The target is the carrier domain of nonribosomal peptide synthetase 5 from Aspergillus fumigatus.

Target sequence: QELENNLTDVVCECLGLEIQDVDADKSFWDLGAQSMDALKLQHLCEKRGVRVRLRDIFVSRSLLELATCAVII

Starting nanobody binder: QVKLQESGGGLVQPGESLTLSCAVSVRDFSRYFVGWYRQAPGKQREMVASIFNPRQGVYLDSVKGRFTVSRDNTKNTVKLQMNSLKPEDTAIYYCNAEPLEIGSDDEYWGQGTQVTVSS

Predicted starting complex, target first:
Amino acid sequence: QELENNLTDVVCECLGLEIQDVDADKSFWDLGAQSMDALKLQHLCEKRGVRVRLRDIFVSRSLLELATCAVII
Amino acid sequence: QVKLQESGGGLVQPGESLTLSCAVSVRDFSRYFVGWYRQAPGKQREMVASIFNPRQGVYLDSVKGRFTVSRDNTKNTVKLQMNSLKPEDTAIYYCNAEPLEIGSDDEYWGQGTQVTVSS
């Protein structure tokens, strides 16, 4: 139910970051992601029961904003 | 109303190339996330390539290096260059557009164009 925490964990796994290095006020791209990482993020989210649209991954300005668009499946 | 029309599908031999094109009838094409999906018989529709801005696309792993997505915001078109086609690429290919507004549920699809690669 903590979508922000789940999303942060997935981003750490996706980008190889430690949890203390992920600032949820930063975008996926500010954290160093490349375009190919977007599909990996989407896949990893789905494995944890969270659906995010590829469009929203690209346009969100922070992980907090992205979490508002995520849907538990 | 957003309308999408695909073209460029057909029957080809393995190893050949095709270029798919999609015309998107909108006033401000730069405000759309666009891409290509495909659906083979008995399978779920899958994203093949999508493009946010002209400099980079996102690709399904199995087509990376063979397919190139591009967009022309002055002509309201998105294209998929498909090289080194394999029988596994046989599918109906659909053009897709979504508004760049975060969280929007709007999505628009074309009718699809058949690509068949003989085995």

All structures and binding outcomes here are computed predictions, and none has been measured.

## Trial 1: V58N

The binder's V58, in CDR2, rests against the target's S35, L39 and F58. Changing it to asparagine is predicted to be very harmful, and the variant cannot be placed reliably on the target. Asparagine is close to valine in size, so the likely problem is a polar amide facing a largely hydrophobic patch.

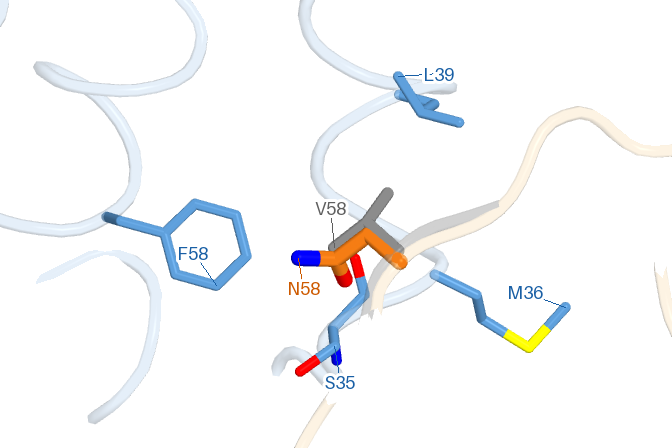
V58N overlaid on the earlier pose, with the old side chain in gray, the new one in orange and target S35, M36, L39 and F58 in blue. Throughout, dashed lines are the polar contacts of just the one model drawn; only those that persist from model to model count as bonds in the text.

## Trial 2: F33L, V58M, E98Y, E101Q

Besides V58, this trial replaces the binder's F33 in CDR1, which lies against target L54, R55 and F58, and two CDR3 glutamates. E98 forms salt bridges with target R53 and R55, while E101 only grazes target R55 and D56. The variant comes out far behind in the prediction. It has no dependable binding mode, and the cost could lie in the reshaped packing, the lost negative charge or both.

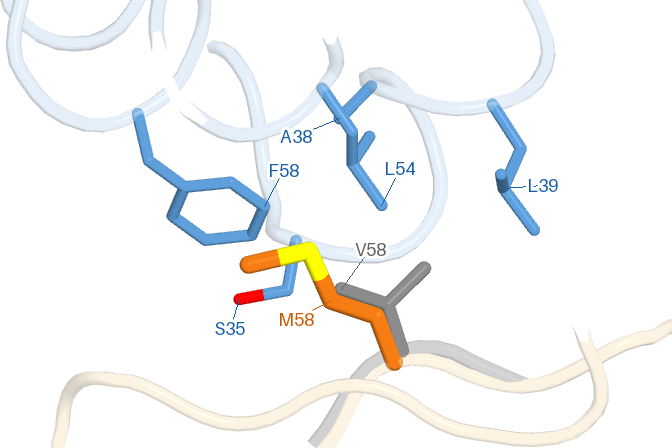
V58M superposed on the earlier pose, near target S35, L39, L54 and F58.

## Trial 3: E98W, S104N

Tryptophan replaces the binder's salt-bridging E98, and asparagine replaces S104, which makes a backbone hydrogen bond from CDR3 to target R55. Together they are predicted to be very harmful. The modelled complex is too uncertain to read, though an indole may be hard to fit beside the target's arginines.

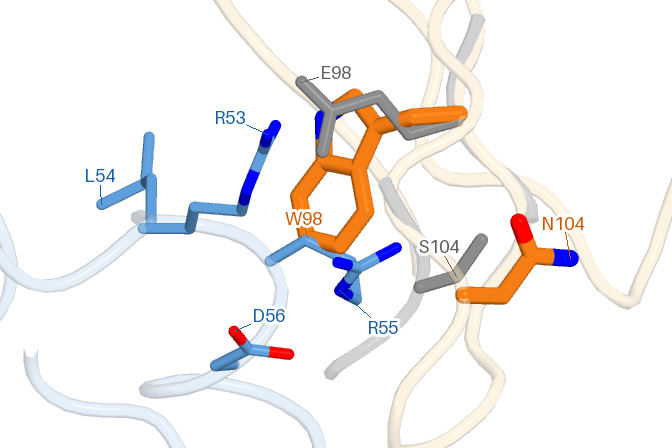
E98W and S104N overlaid on the earlier pose, beside target R53, R55 and D56.

## Trial 4: S50H, F52Y, D105T, E107L

In the binder's CDR2, S50 brushes target L54, and F52 sits against target F58 and V59. In CDR3, D105 and E107 both pair with target R53. Editing all four leaves the design far behind in the prediction, with its placement uncertain. Removing both acids plausibly costs attraction to R53, but the larger CDR2 side chains could also contribute.

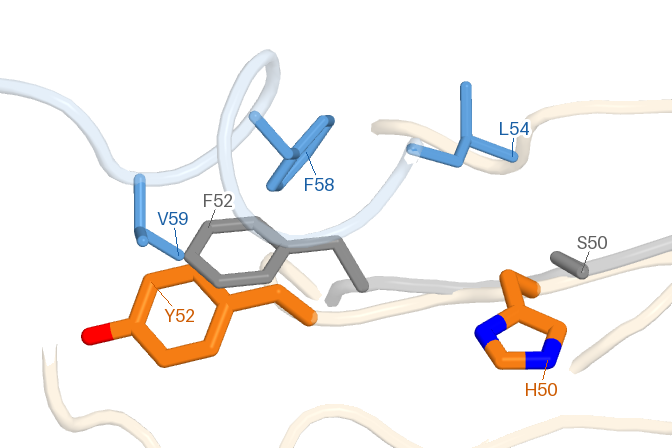
F52Y and S50H with target L54, F58 and V59.

## Trial 5: V58L, D105V

Leucine enlarges the binder's V58 beside target S35, L39 and F58, while valine replaces D105, a partner of target R53. The pair is predicted to be harmful. L58 meets target S35, M36 and F58 but leaves L39, and the binder's F52 loses target V59. V105 holds R53 through a backbone hydrogen bond in place of the salt bridge. Either the shifted packing or the missing charge could be responsible.

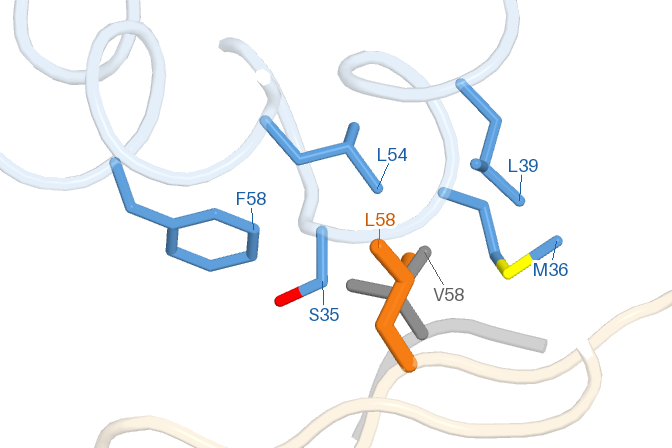
V58L among target S35, M36, L39 and F58.

## Trial 6: V58P, E98R

The binder's V58, on the hydrophobic patch, becomes proline, and E98, paired with target R53 and R55, becomes arginine. This design falls far behind in the prediction and finds no convincing pose. Proline may distort CDR2, and the new arginine would probably be repelled by those of the target.

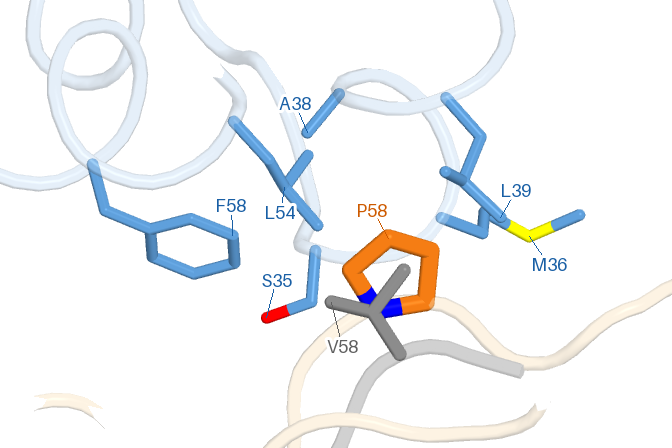
V58P set onto the earlier pose, near target S35, M36, L39 and F58.

## Trial 7: E98D, I102T

E98D shortens the binder's reach toward target R53 and R55. I102T alters a CDR3 side chain nestled among target D56, V59, S60, E65 and C69. The predicted harm is large, and no trustworthy contacts emerge. Threonine probably fills that site less well than isoleucine, although its effect cannot be separated from that of the shorter acid.

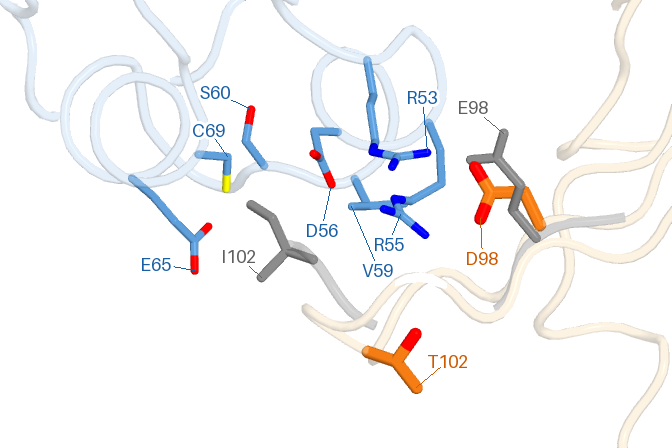
I102T and E98D overlaid on the earlier pose, with target R53, R55, V59, E65 and C69.

## Trial 8: S50F

The binder's small S50, just within reach of target L54, becomes phenylalanine. The edit is predicted to be harmful. The ring finds no consistent partner on the target, and the binder's V58 loses its contact with target S35. The added bulk seems to disturb neighbouring packing without supplying any of its own.

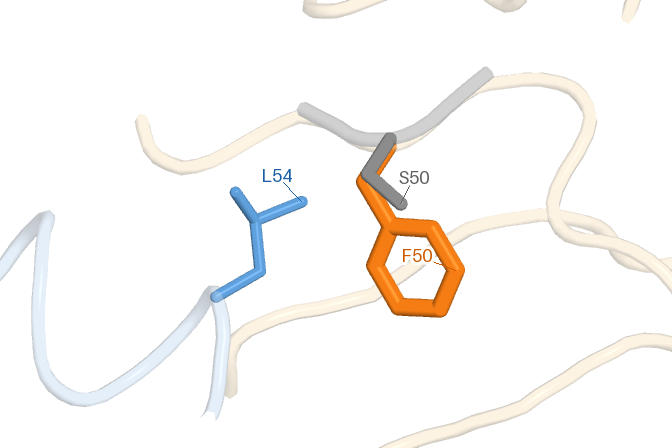
S50F near target L54.

## Trial 9: G57L, G103A, S104H, D105R

The binder's G57, in CDR2, skims target S35. In CDR3, G103 and S104 make backbone hydrogen bonds to target D56 and R55 respectively, and D105 pairs with target R53. With all four replaced, the design comes out behind in the prediction. Its pose is unresolved, but charge reversal next to R53 and reduced flexibility at the glycines are plausible costs.

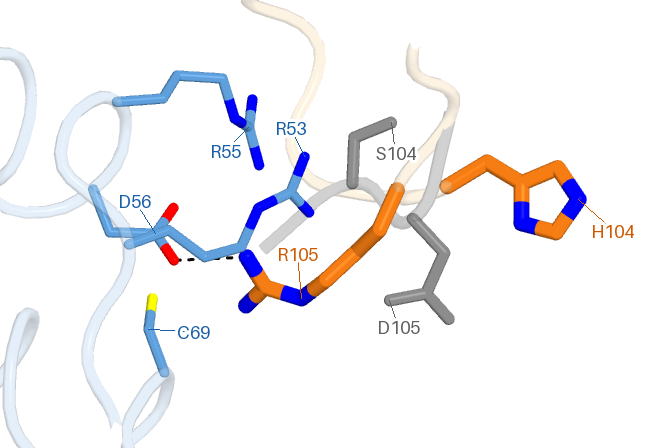
D105R and S104H with target R53, R55, D56 and C69.

## Trial 10: Y59Q, P99K, L100P, I102K

The binder's Y59, in CDR2, lightly touches target L39. In CDR3, P99 has a backbone hydrogen bond to target R55, L100 leans on target V59, and I102 fills the site around target V59 and C69. These edits are predicted to be very harmful, leaving no well-defined complex. Two lysines near the target's arginines may be unfavourable, and moving a proline could reshape the loop.

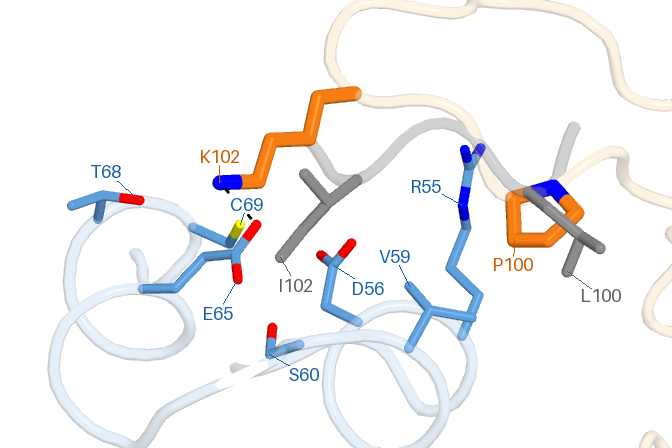
I102K and L100P with target R55, V59, E65 and C69.

## Trial 11: Q56M, I102L

The starting sequence is still the best design so far. Its Q56, in CDR2, touches and hydrogen-bonds to target S35, and becomes methionine. Its I102, among target D56, V59, S60, E65 and C69, becomes leucine. The variant comes out ahead in the prediction, and both edits are carried forward.

M56 now lies against target W29 and F58, while L102 keeps the same neighbours as isoleucine. A flexible thioether suits aromatic rings, which makes methionine an appealing explanation, but neither edit is tested alone.

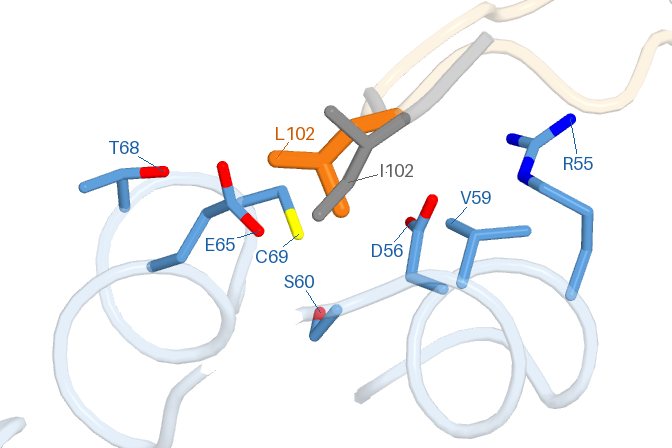
I102L among target D56, V59, S60, E65 and C69.

## Trial 12: Y59I

In the best design so far, the binder's Y59 only grazes target M36 and L39. Isoleucine here is predicted to be helpful, and it is kept. I59 settles against target M36, the binder's E101 gains a backbone hydrogen bond to target R55, and its V58 slips off target S35. A compact aliphatic side chain apparently fits against M36 better than the long phenol does.

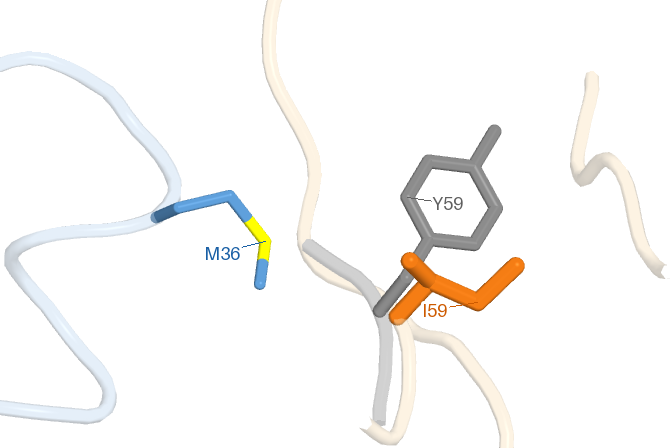
Y59I beside target M36.

## Trial 13: P99L

Leucine replaces the binder's P99, which makes a backbone hydrogen bond to target R55. This single edit puts the design far behind in the prediction. Without a reliable pose, contacts cannot explain why, though leucine may alter how CDR3 is presented to the target.

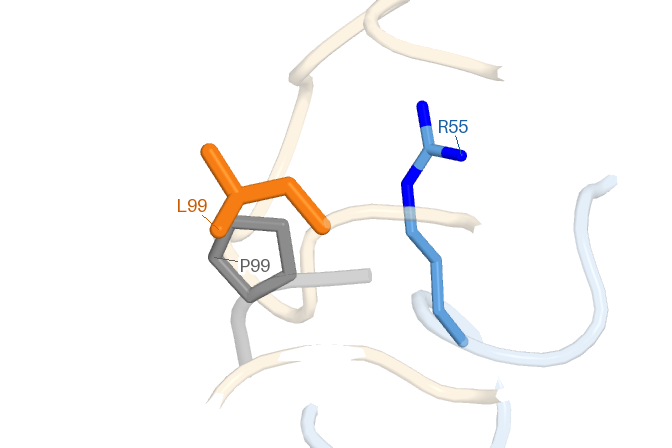
P99L beside target R55.

## Trial 14: F52A, G57T

The binder's F52, now resting on target F58, shrinks to alanine, while G57, skimming target S35 and M36, becomes threonine. The combination is predicted to be very harmful. A52 has no persistent target contact, and T57 merely brushes target S35 and F58. Farther away, the binder's E98 loses its packing against target R55, and D105 its salt bridge to target R53. The CDR2 changes may therefore shift how the whole binder sits.

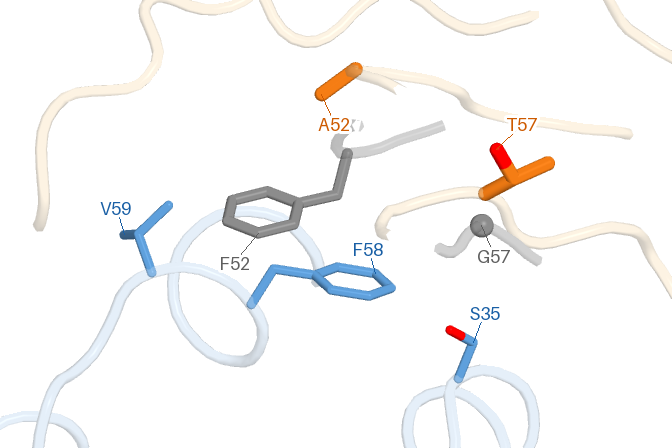
G57T and F52A with target S35, F58 and V59.

## Trial 15: F33L, F52A, E98A, P99V

Two binder rings are removed: F33, against target L54, R55 and F58, and F52, against target F58. The binder's E98, which lies along target R55 and salt-bridges to it, becomes alanine, and P99, with its backbone hydrogen bond to R55, becomes valine. This set comes out ahead in the prediction and becomes the best design so far.

L33 and A52 retain their predecessors' partners, and A98 still touches R55, though V99 hardly does. Elsewhere in the binder, M56 gains packing and G57 a backbone hydrogen bond with target S35, and L100 reaches target R55. In exchange, V58 loses target F58, E101 its bond to target R55, and L102 target D56.

Smaller side chains may let the surfaces settle together differently, but no single edit can take the credit. F33L and F52A each appeared in a losing combination, so either their companions were at fault or their effects depend on context.

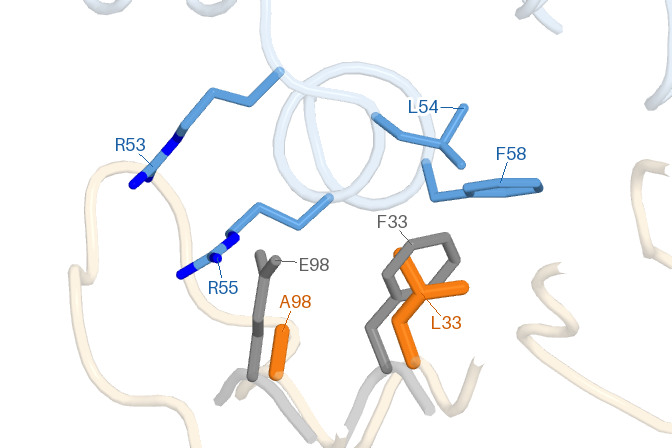
F33L and E98A with target R53, L54, R55 and F58.

## Trial 16: V58I

The binder's V58 now contacts target S35, M36 and L39, and isoleucine adds one carbon to it. The edit is predicted to be harmful. I58 keeps those partners and also reaches target L54 and F58, so the contacts alone do not explain the result. The site may simply be too snug for anything larger than valine.

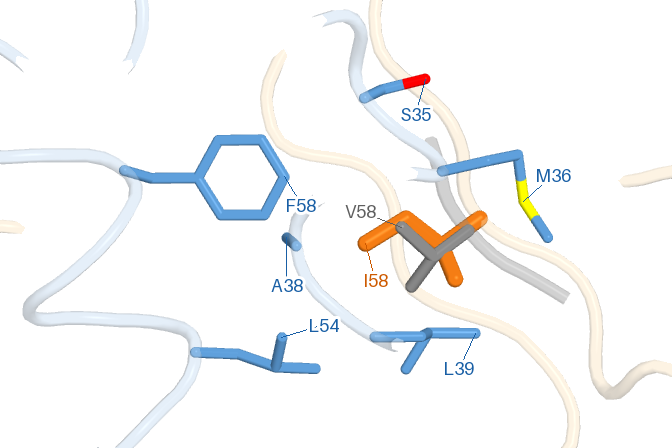
V58I among target S35, M36, L39, L54 and F58.

## Trial 17: G57A, A98D, L102P, D106E

The binder's G57 has a backbone hydrogen bond to target S35. In CDR3, A98 rests on target R55, D106 only brushes it, and L102 sits among target V59, S60, E65 and C69. The edited design lands far behind in the prediction.

A57 keeps its hydrogen bond, D98 forms salt bridges with target R53 and R55, and E106 has no stable partner. P102 loses target S60 and C69. The binder regains some earlier contacts through V58, V99 and E101, but M56 loses target S35, L100 loses target R55, and D105 no longer pairs with target R53. Proline's poorer filling of its site is a plausible cost, and the new salt bridges do not rescue the combination.

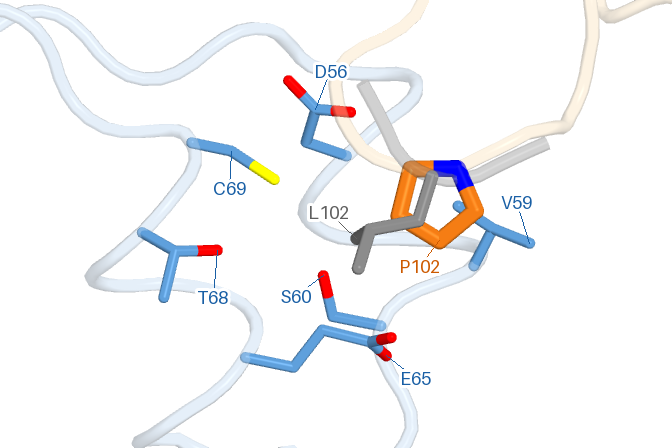
L102P with target V59, S60, E65 and C69.

## Trial 18: L33Q, L100F

Glutamine replaces the binder's L33, against target L54, R55 and F58, and phenylalanine replaces L100, against target R55 and V59. The pair is predicted to be very harmful, with no clear binding mode. An amide on a hydrophobic surface or an oversized ring in CDR3 could each account for it.

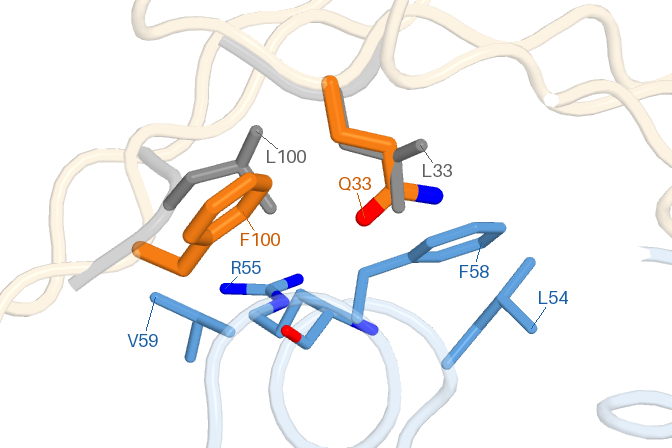
L33Q and L100F superposed on the earlier pose, with target L54, R55, F58 and V59.

## The final design and what the target favors

The best design overall comes from trial 15 and carries F33L, F52A, Q56M, Y59I, E98A, P99V and I102L. It comes out far ahead of the start in the prediction, with a confidently modelled interface.

Final sequence: QVKLQESGGGLVQPGESLTLSCAVSVRDFSRYLVGWYRQAPGKQREMVASIANPRMGVILDSVKGRFTVSRDNTKNTVKLQMNSLKPEDTAIYYCNAAVLELGSDDEYWGQGTQVTVSS

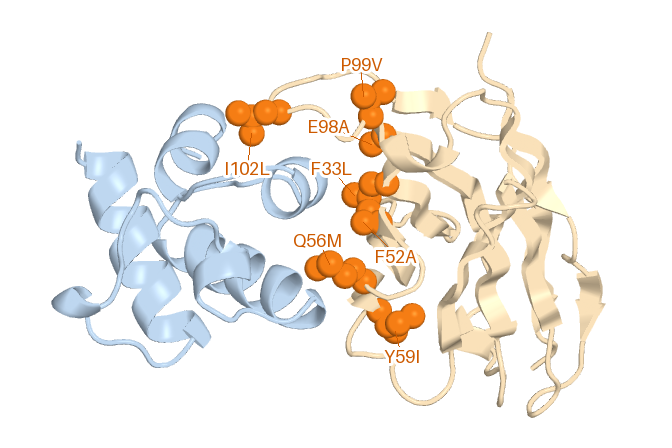
The final complex, with the target in pale blue, the binder in pale orange and side chains that differ from the start as orange spheres.

The predictions favor moderately sized nonpolar side chains over the target's W29, M36, L39, L54 and F58. The binder covers this surface with L33, framework M47, M56, V58 and I59, helped by a small A52 and a backbone hydrogen bond from G57 to target S35. Binder position 58 looks especially exacting, since every variant that replaces its valine falls behind.

In CDR3, the predictions favor leucine or isoleucine at 102, facing target V59, S60, E65 and C69, with A98 and L100 against target R55. The binder's G103 and S104 supply backbone hydrogen bonds, while the acidic D105 and E107 pair with target R53 and R55 respectively in the final model. An acid at binder position 98 is dispensable in that setting.

The changes to avoid are extra bulk at binder position 50, leucine at 99, and polar or larger residues at 58. With less certainty, because they come only in combinations, the predictions also disfavor polar residues at 33 or 102, and new prolines or positive charges in CDR3. They reward a good hydrophobic fit flanked by acids, and extra contacts alone do not assure it.